# Reshaping a Minibinder Interface on HypA

The binder covered a largely helical surface of HypA, a hydrogenase maturation factor from a Candidatus Bathyarchaeota archaeon. Phenylalanine, valine and leucine side chains formed a nonpolar patch there, accompanied by glutamates, other polar residues and neighboring loops.

Target sequence: MLHEFSTAQTIIETIIKVAEKHNAKCVTEVNLEIGALTLLNIEQLTFSLKVLSEKTIVEGAKFKINYTPVKLKCLKCGYENIVKAEELNYEWPEFVFQFKCLKCGSKEVEAVEGKSCIIKDIKIKV

Starting 82-residue minibinder: GPAAFARNASLAEFVEEARAMAEFLRRRYRNYPGDRRRIRRILMRLARFFYRQLLRQGTDPREARRQYRRYRRIIDRVLRRL

Backbone model:
Amino acid sequence: MLHEFSTAQTIIETIIKVAEKHNAKCVTEVNLEIGALTLLNIEQLTFSLKVLSEKTIVEGAKFKINYTPVKLKCLKCGYENIVKAEELNYEWPEFVFQFKCLKCGSKEVEAVEGKSCIIKDIKIKV
Amino acid sequence: GPAAFARNASLAEFVEEARAMAEFLRRRYRNYPGDRRRIRRILMRLARFFYRQLLRQGTDPREARRQYRRYRRIIDRVLRRL
């Protein structure tokens, strides 16, 4: 299971590494894209990011976090389609099993996008 | 939507998050009395976060308050080990 705190640790470590490579004095803004299938709670992730940024060059940065839609690929016929985050209902018991190929009906469908956490960009002061 | 990403607020998940967070904070803030109060304050925010998740998931308020008290006991245990 992906936890908000451990995910935030990886994010902050990466941001610091990138910012230091560019001789930043501080980071002022971080733009994140969170895969809809990570099931990460954005509010809890933001809390963890703020805690982890204290006493670092990321302290006080504004976090902009958005969900990334799911990209599905049929393993049987190759058909691909996009499912937006708002089209997902994570309260259904069949959430994982609702993915069927829209073209051939196969249940052999893989999410090839929507499972990752990506740092889109950062803003720094040099 | 945001409600669709409601996380399971199980006791086991709280223990894992609280321990990881406390270990990090101990290393960052060094071990002196003011830092323990800060660490406790942060862990209490985490406990309230998990409590809110229980309520969002439809947990009976009495059961949610009981679980919240268990979170607080875990915080006390975690702090004693610092």

Every structure, and every gain, loss or neutral result, was computed rather than measured. Each step made one or two replacements in the parent sequence, meaning the best design up to that point.

## Step 1: F24→L

In terms of predicted binding, F24→L was a setback from the parent sequence. In the binder's first helix, F24 had rested against target F5 and L52. Leucine kept the nonpolar character but lacked the broad ring, which may have mattered beside another aromatic residue. The variant could not be placed reliably on the target and was dropped.

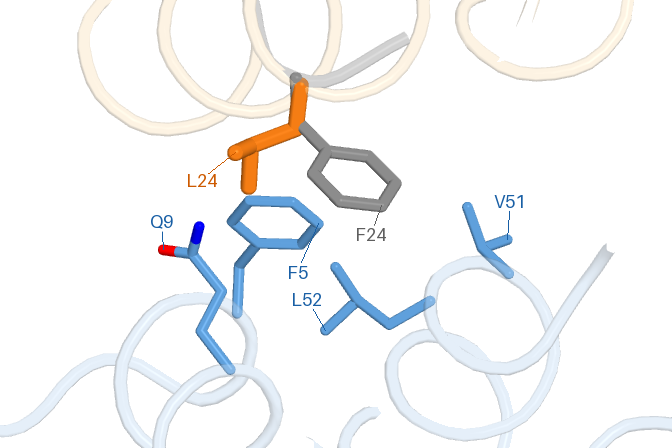
F24→L overlaid on the parent pose near target F5, Q9, V51 and L52, with the old side chain gray, the new one orange and target residues blue. These views use one predicted model apiece and draw its polar contacts as dashes; the text counts only contacts that most of the models share.

## Step 2: A3→K

Carrying A3→K, the binder was expected to attach about as firmly as before. Neither alanine nor lysine made lasting target contact from this position in the binder's opening loop, so the added charge apparently found no partner. Alanine was retained.

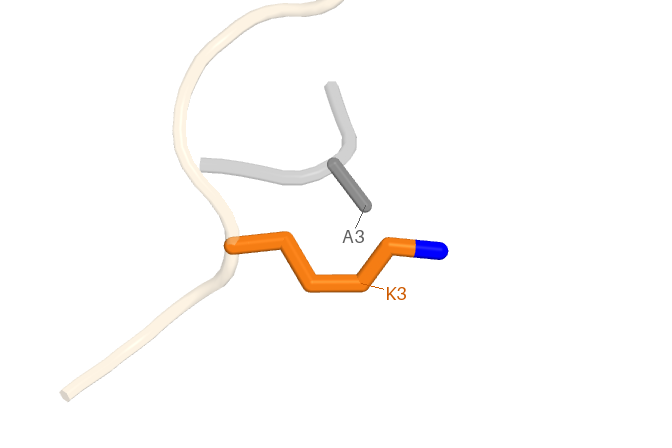
A3→K, with no target residue near enough to draw.

## Step 3: R45→K

With R45→K, the modelled binder appeared to bind about as tightly. Lysine, like arginine, lay against target F47 from the binder's second helix, suggesting that either hydrocarbon stem could serve. Binder R7 lost its hydrogen bond to target H3 at no evident cost. The parent sequence stayed unchanged.

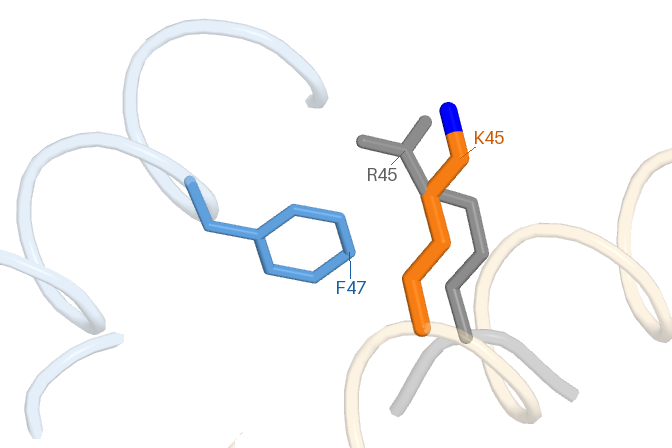
R45→K beside target F47.

## Step 4: R28→E

The R28→E variant's predicted affinity decreased. From the binder's first helix, R28 had formed a hydrogen bond to the backbone of target E54. Glutamate could not donate such a bond and may also have been repelled by that acidic residue. No dependable pose emerged, and arginine stayed.

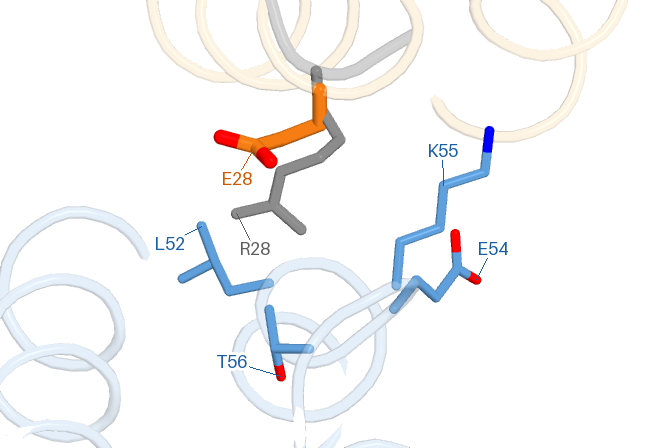
R28→E overlaid on the parent pose near target L52, E54, K55 and T56.

## Step 5: E17→D

The model suggested that E17→D hindered recognition of the target. In the binder's first helix, E17 had hydrogen-bonded to target H3 and the backbone of target F5, despite the like charge of target E4 nearby. Aspartate, one carbon shorter, perhaps could not reach those partners, although its placement was uncertain. It was discarded.

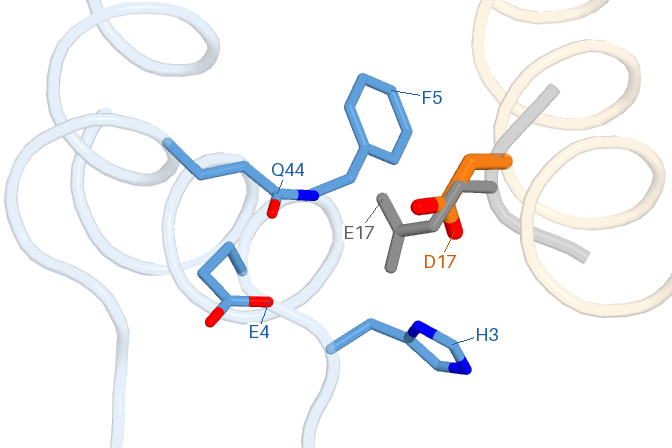
E17→D near target H3, E4, F5 and Q44.

## Step 6: R7→E

The prediction for R7→E was that binding went down. Binder loop residue R7 had made a salt bridge with target E4 and a hydrogen bond to target H3. Reversing the charge plausibly turned attraction into repulsion, but there was no trustworthy pose to confirm this. Arginine was kept.

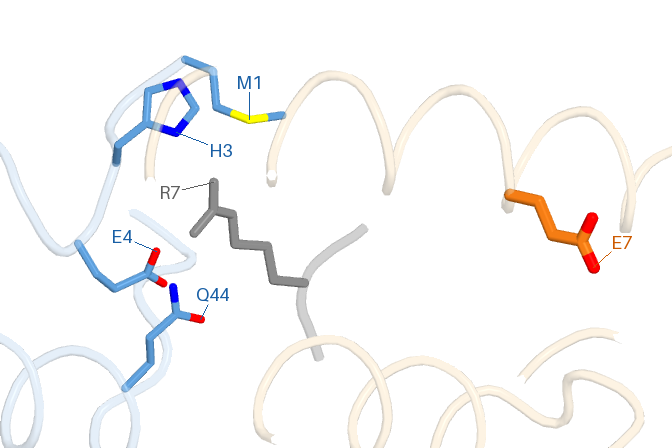
R7→E overlaid on the parent pose near target M1, H3, E4 and Q44.

## Step 7: F24→V and R38→N

In terms of computed binding, F24→V with R38→N fell far behind the parent sequence. Valine offered much less surface than the ring that had met target F5 and L52, whereas R38, in the binder's second helix, had no persistent target partner. The lost ring was thus the likelier cause, but the paired replacements and an unresolved pose left this open. Neither was kept.

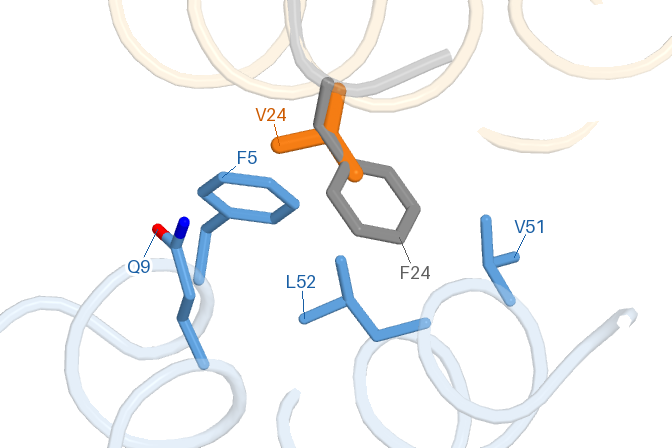
F24→V near target F5, Q9, V51 and L52.

## Step 8: R28→N

Carrying R28→N, the binder was predicted to attach less firmly. Asparagine could donate hydrogen bonds but probably lacked arginine's reach to the backbone of target E54. Although the pose was unreliable, a loss with a neutral residue suggested that repulsion was not the whole explanation in step 4. Arginine again stayed.

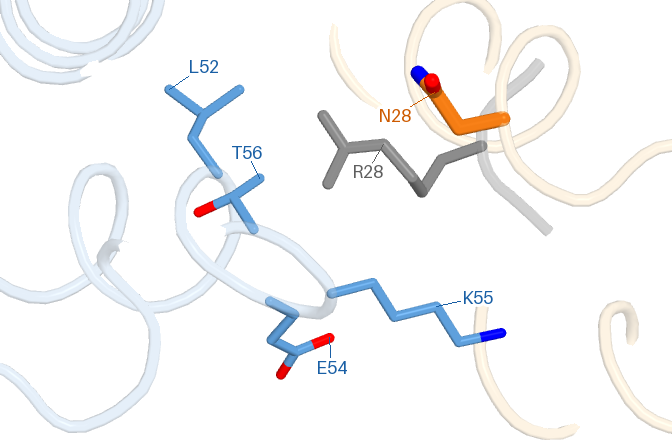
R28→N overlaid on the parent pose near target L52, E54, K55 and T56.

## Step 9: F49→V

With F49→V, the modelled binder appeared to bind far more tightly. In the binder's second helix, F49 had touched target E43, Q44 and F47; valine kept only E43 and Q44. Meanwhile, binder F14 reached target Q44 and binder M21 reached target S48 and V51, although binder R7 and E16 lost their hydrogen bonds to target H3. Removing a bulky ring may have let the helices settle closer to the target. This variant became the parent sequence.

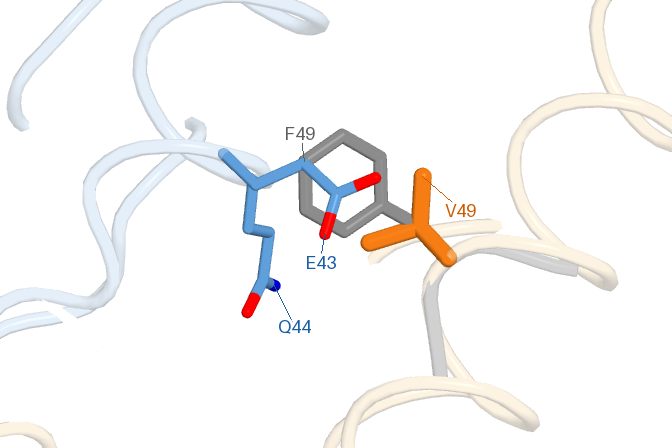
F49→V near target E43 and Q44, with the old binder overlaid on the new pose.

## Step 10: F24→Y

The F24→Y variant's predicted affinity was roughly maintained. Tyrosine preserved both the ring and its contacts with target F5 and L52, while the added hydroxyl brought no evident benefit. It was not adopted.

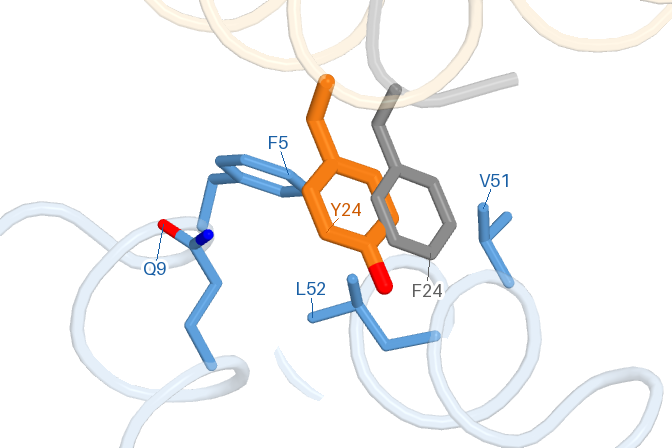
F24→Y near target F5, Q9, V51 and L52.

## Step 11: F5→I

The model suggested that F5→I in the binder enhanced recognition of the target. In the parent sequence, this loop phenylalanine lay against target A36, A85 and L88; isoleucine met target Y67 and A85. Binder F50 replaced binder F14 against target Q44, and binder M21 left target S48. A smaller nonpolar side chain may have fitted this patch more comfortably. Isoleucine was carried forward alongside binder V49.

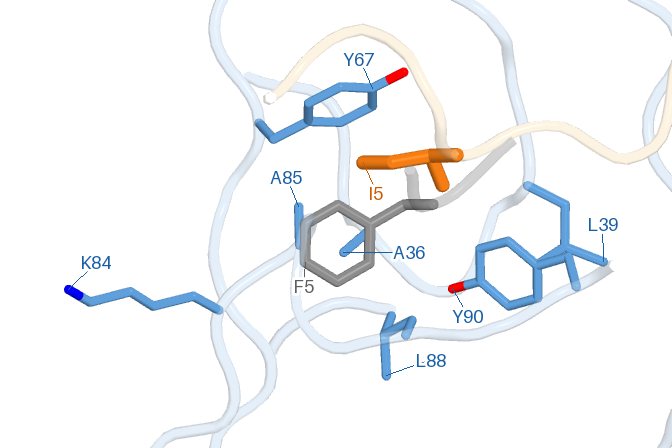
Binder F5→I among target A36, L39, Y67, A85, L88 and Y90.

## Step 12: I5→P and V49→I

The prediction for I5→P with V49→I was that binding went up. Proline traded target Y67 and A85 for L39 and Y90. Binder I49 touched target E43, Q44 and F47, as valine by then also did. Binder A4 picked up target Y67, and binder R7 gained hydrogen bonds to the backbones of target L2 and L39, the latter through its own backbone. Some packing against target F5 and V51 was lost.

Proline may have stiffened the loop in a useful shape, and isoleucine may have filled its space better, but their effects could not be separated. Both entered the parent sequence.

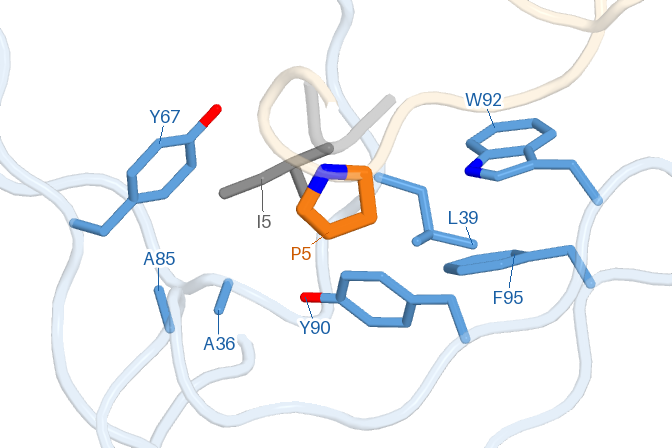
I5→P among target A36, L39, Y67, A85, Y90 and W92.

## Step 13: A6→Q and A20→R

In terms of predicted binding, A6→Q with A20→R was a move backward. In the binder's loop, glutamine kept alanine's contact with target N41 and added target L40. In its first helix, arginine stayed against target F5 and added a hydrogen bond to target S6. These extra contacts did not explain the decline, and both alanines were retained.

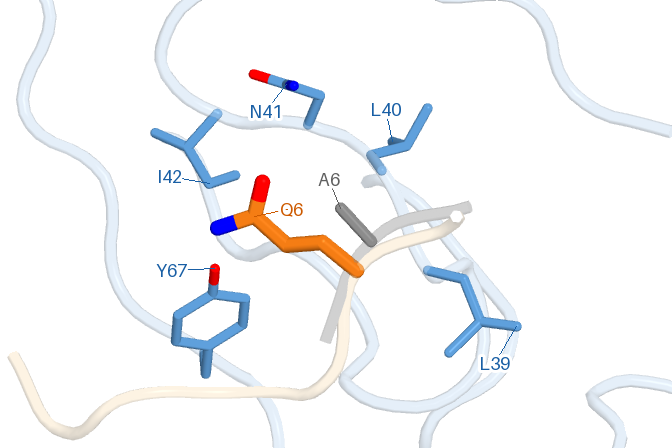
A6→Q near target L39, L40, N41, I42 and Y67.

## Step 14: M21→E

Carrying M21→E, the binder was expected to attach far less firmly. From the binder's first helix, M21 had nestled against target F5 and F47. Burying a carboxylate among those rings would probably strip away its water without supplying a polar partner. The variant found no convincing pose and was rejected.

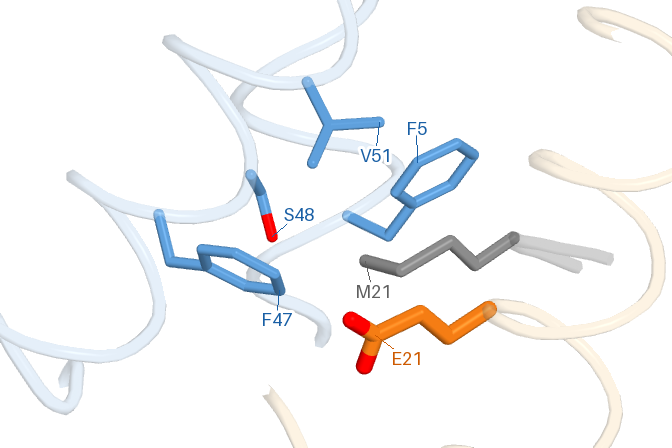
M21→E overlaid on the parent pose near target F5, F47, S48 and V51.

## Step 15: F24→H

With F24→H, the modelled binder appeared to bind about as tightly. Histidine preserved the contacts with target F5 and L52. Binder M21 regained target V51, while binder E13 hydrogen-bonded to target H3 but approached the like charge of target E4. Taken with the leucine, valine and tyrosine results, this suggested that a flat ring mattered more than hydrophobicity alone. Phenylalanine stayed.

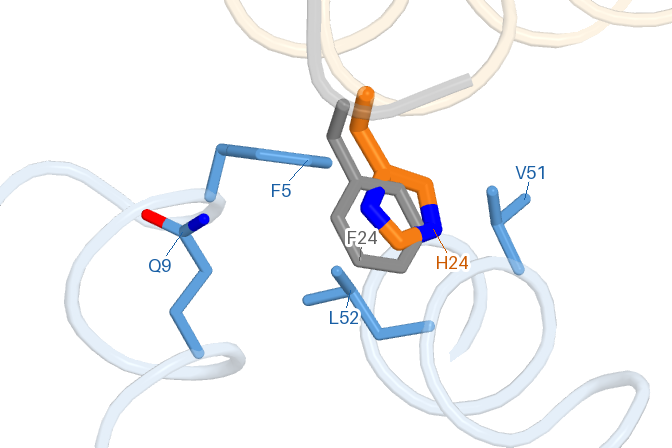
F24→H near target F5, Q9, V51 and L52.

## Step 16: A20→L and Q57→F

The predicted affinity of the variant with A20→L and Q57→F decreased. Leucine still met target F5, but phenylalanine, in the binder's second helix, lost glutamine's contact with target W92. Binder F14 and M21 gained packing, whereas binder P5, A6 and R28 lost their links to target Y90, N41 and L52, respectively. Crowding at binder position 20 could account for both this result and step 13, though neither isolated it. The pair was dropped.

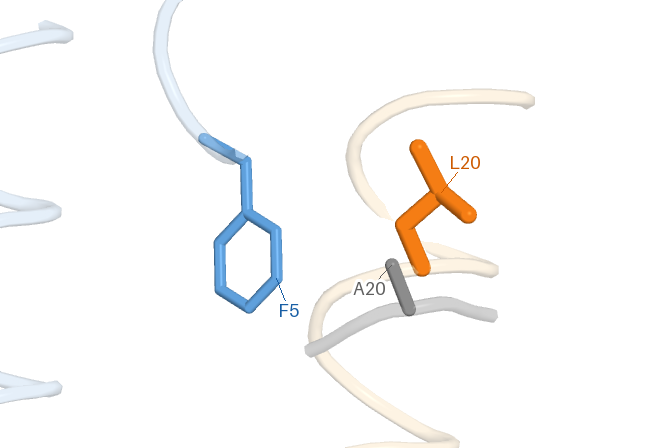
A20→L beside target F5.

## Step 17: R28→L

The model suggested that R28→L greatly hindered recognition of the target. Arginine's hydrogen bonds to the backbones of target L52 and E54 gave way to nonpolar contact with target V51, and the binder shifted. Binder R27, Y32 and I42 found new contacts, but its loop residues A4, P5 and A6 parted from target Y67, Y90 and N41. Arginine had probably helped hold the binder in register, and it was retained.

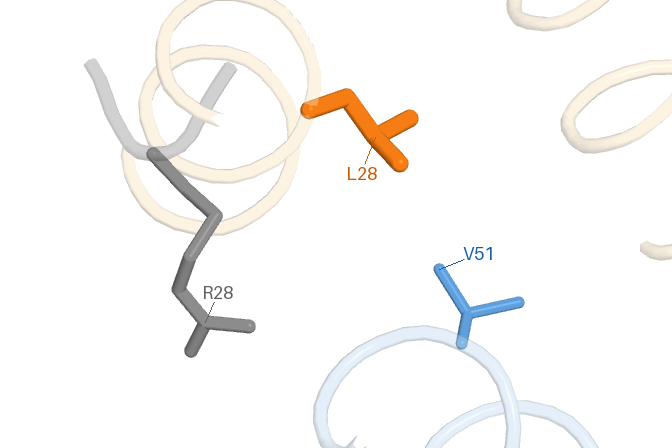
R28→L beside target V51, with the old binder overlaid on the new pose.

## The resulting design

The best design came from step 12. It differed from the start by F5→P and F49→I and was predicted to bind far better, with a confidently modelled interface.

Final sequence: GPAAPARNASLAEFVEEARAMAEFLRRRYRNYPGDRRRIRRILMRLARIFYRQLLRQGTDPREARRQYRRYRRIIDRVLRRL

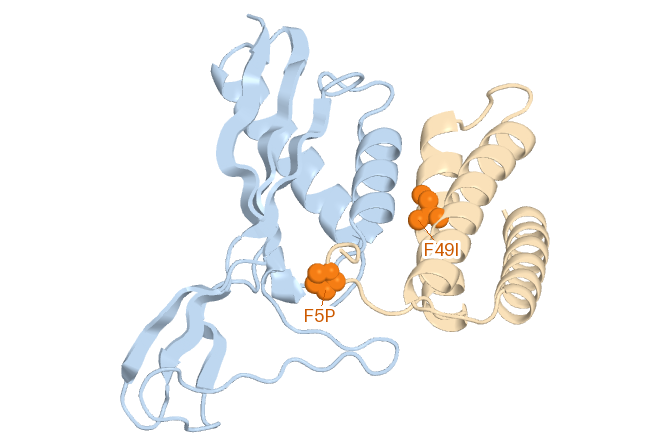
The final complex, with the target pale blue, the binder pale orange and the side chains changed from the start as orange spheres.

## What this target wants from a binder

The predictions favored covering target F5, F47, V51 and L52 with a nonpolar face that included binder M21, F24, L25 and L46. Binder position 21 appeared to need a hydrophobic side chain and position 24 an aromatic ring, with tyrosine and histidine tolerated. Smaller residues were favored over phenylalanine elsewhere: valine or isoleucine at binder position 49, beside target E43 and Q44, and isoleucine or proline at loop position 5.

Around this core, the predictions favored long polar side chains: binder R7 for target E4 and nearby backbone, binder E17 for the backbone of target F5, and binder R28 for the backbones of target L52 and E54. Binder R38, R52 and R56 also formed salt bridges with target glutamates, although their individual worth was not tested.

On the binder, the predictions argued against reversing the charge at position 7, shortening 17 or 28, burying an acid at 21, removing the ring at 24 and, more tentatively, enlarging the alanine at 20.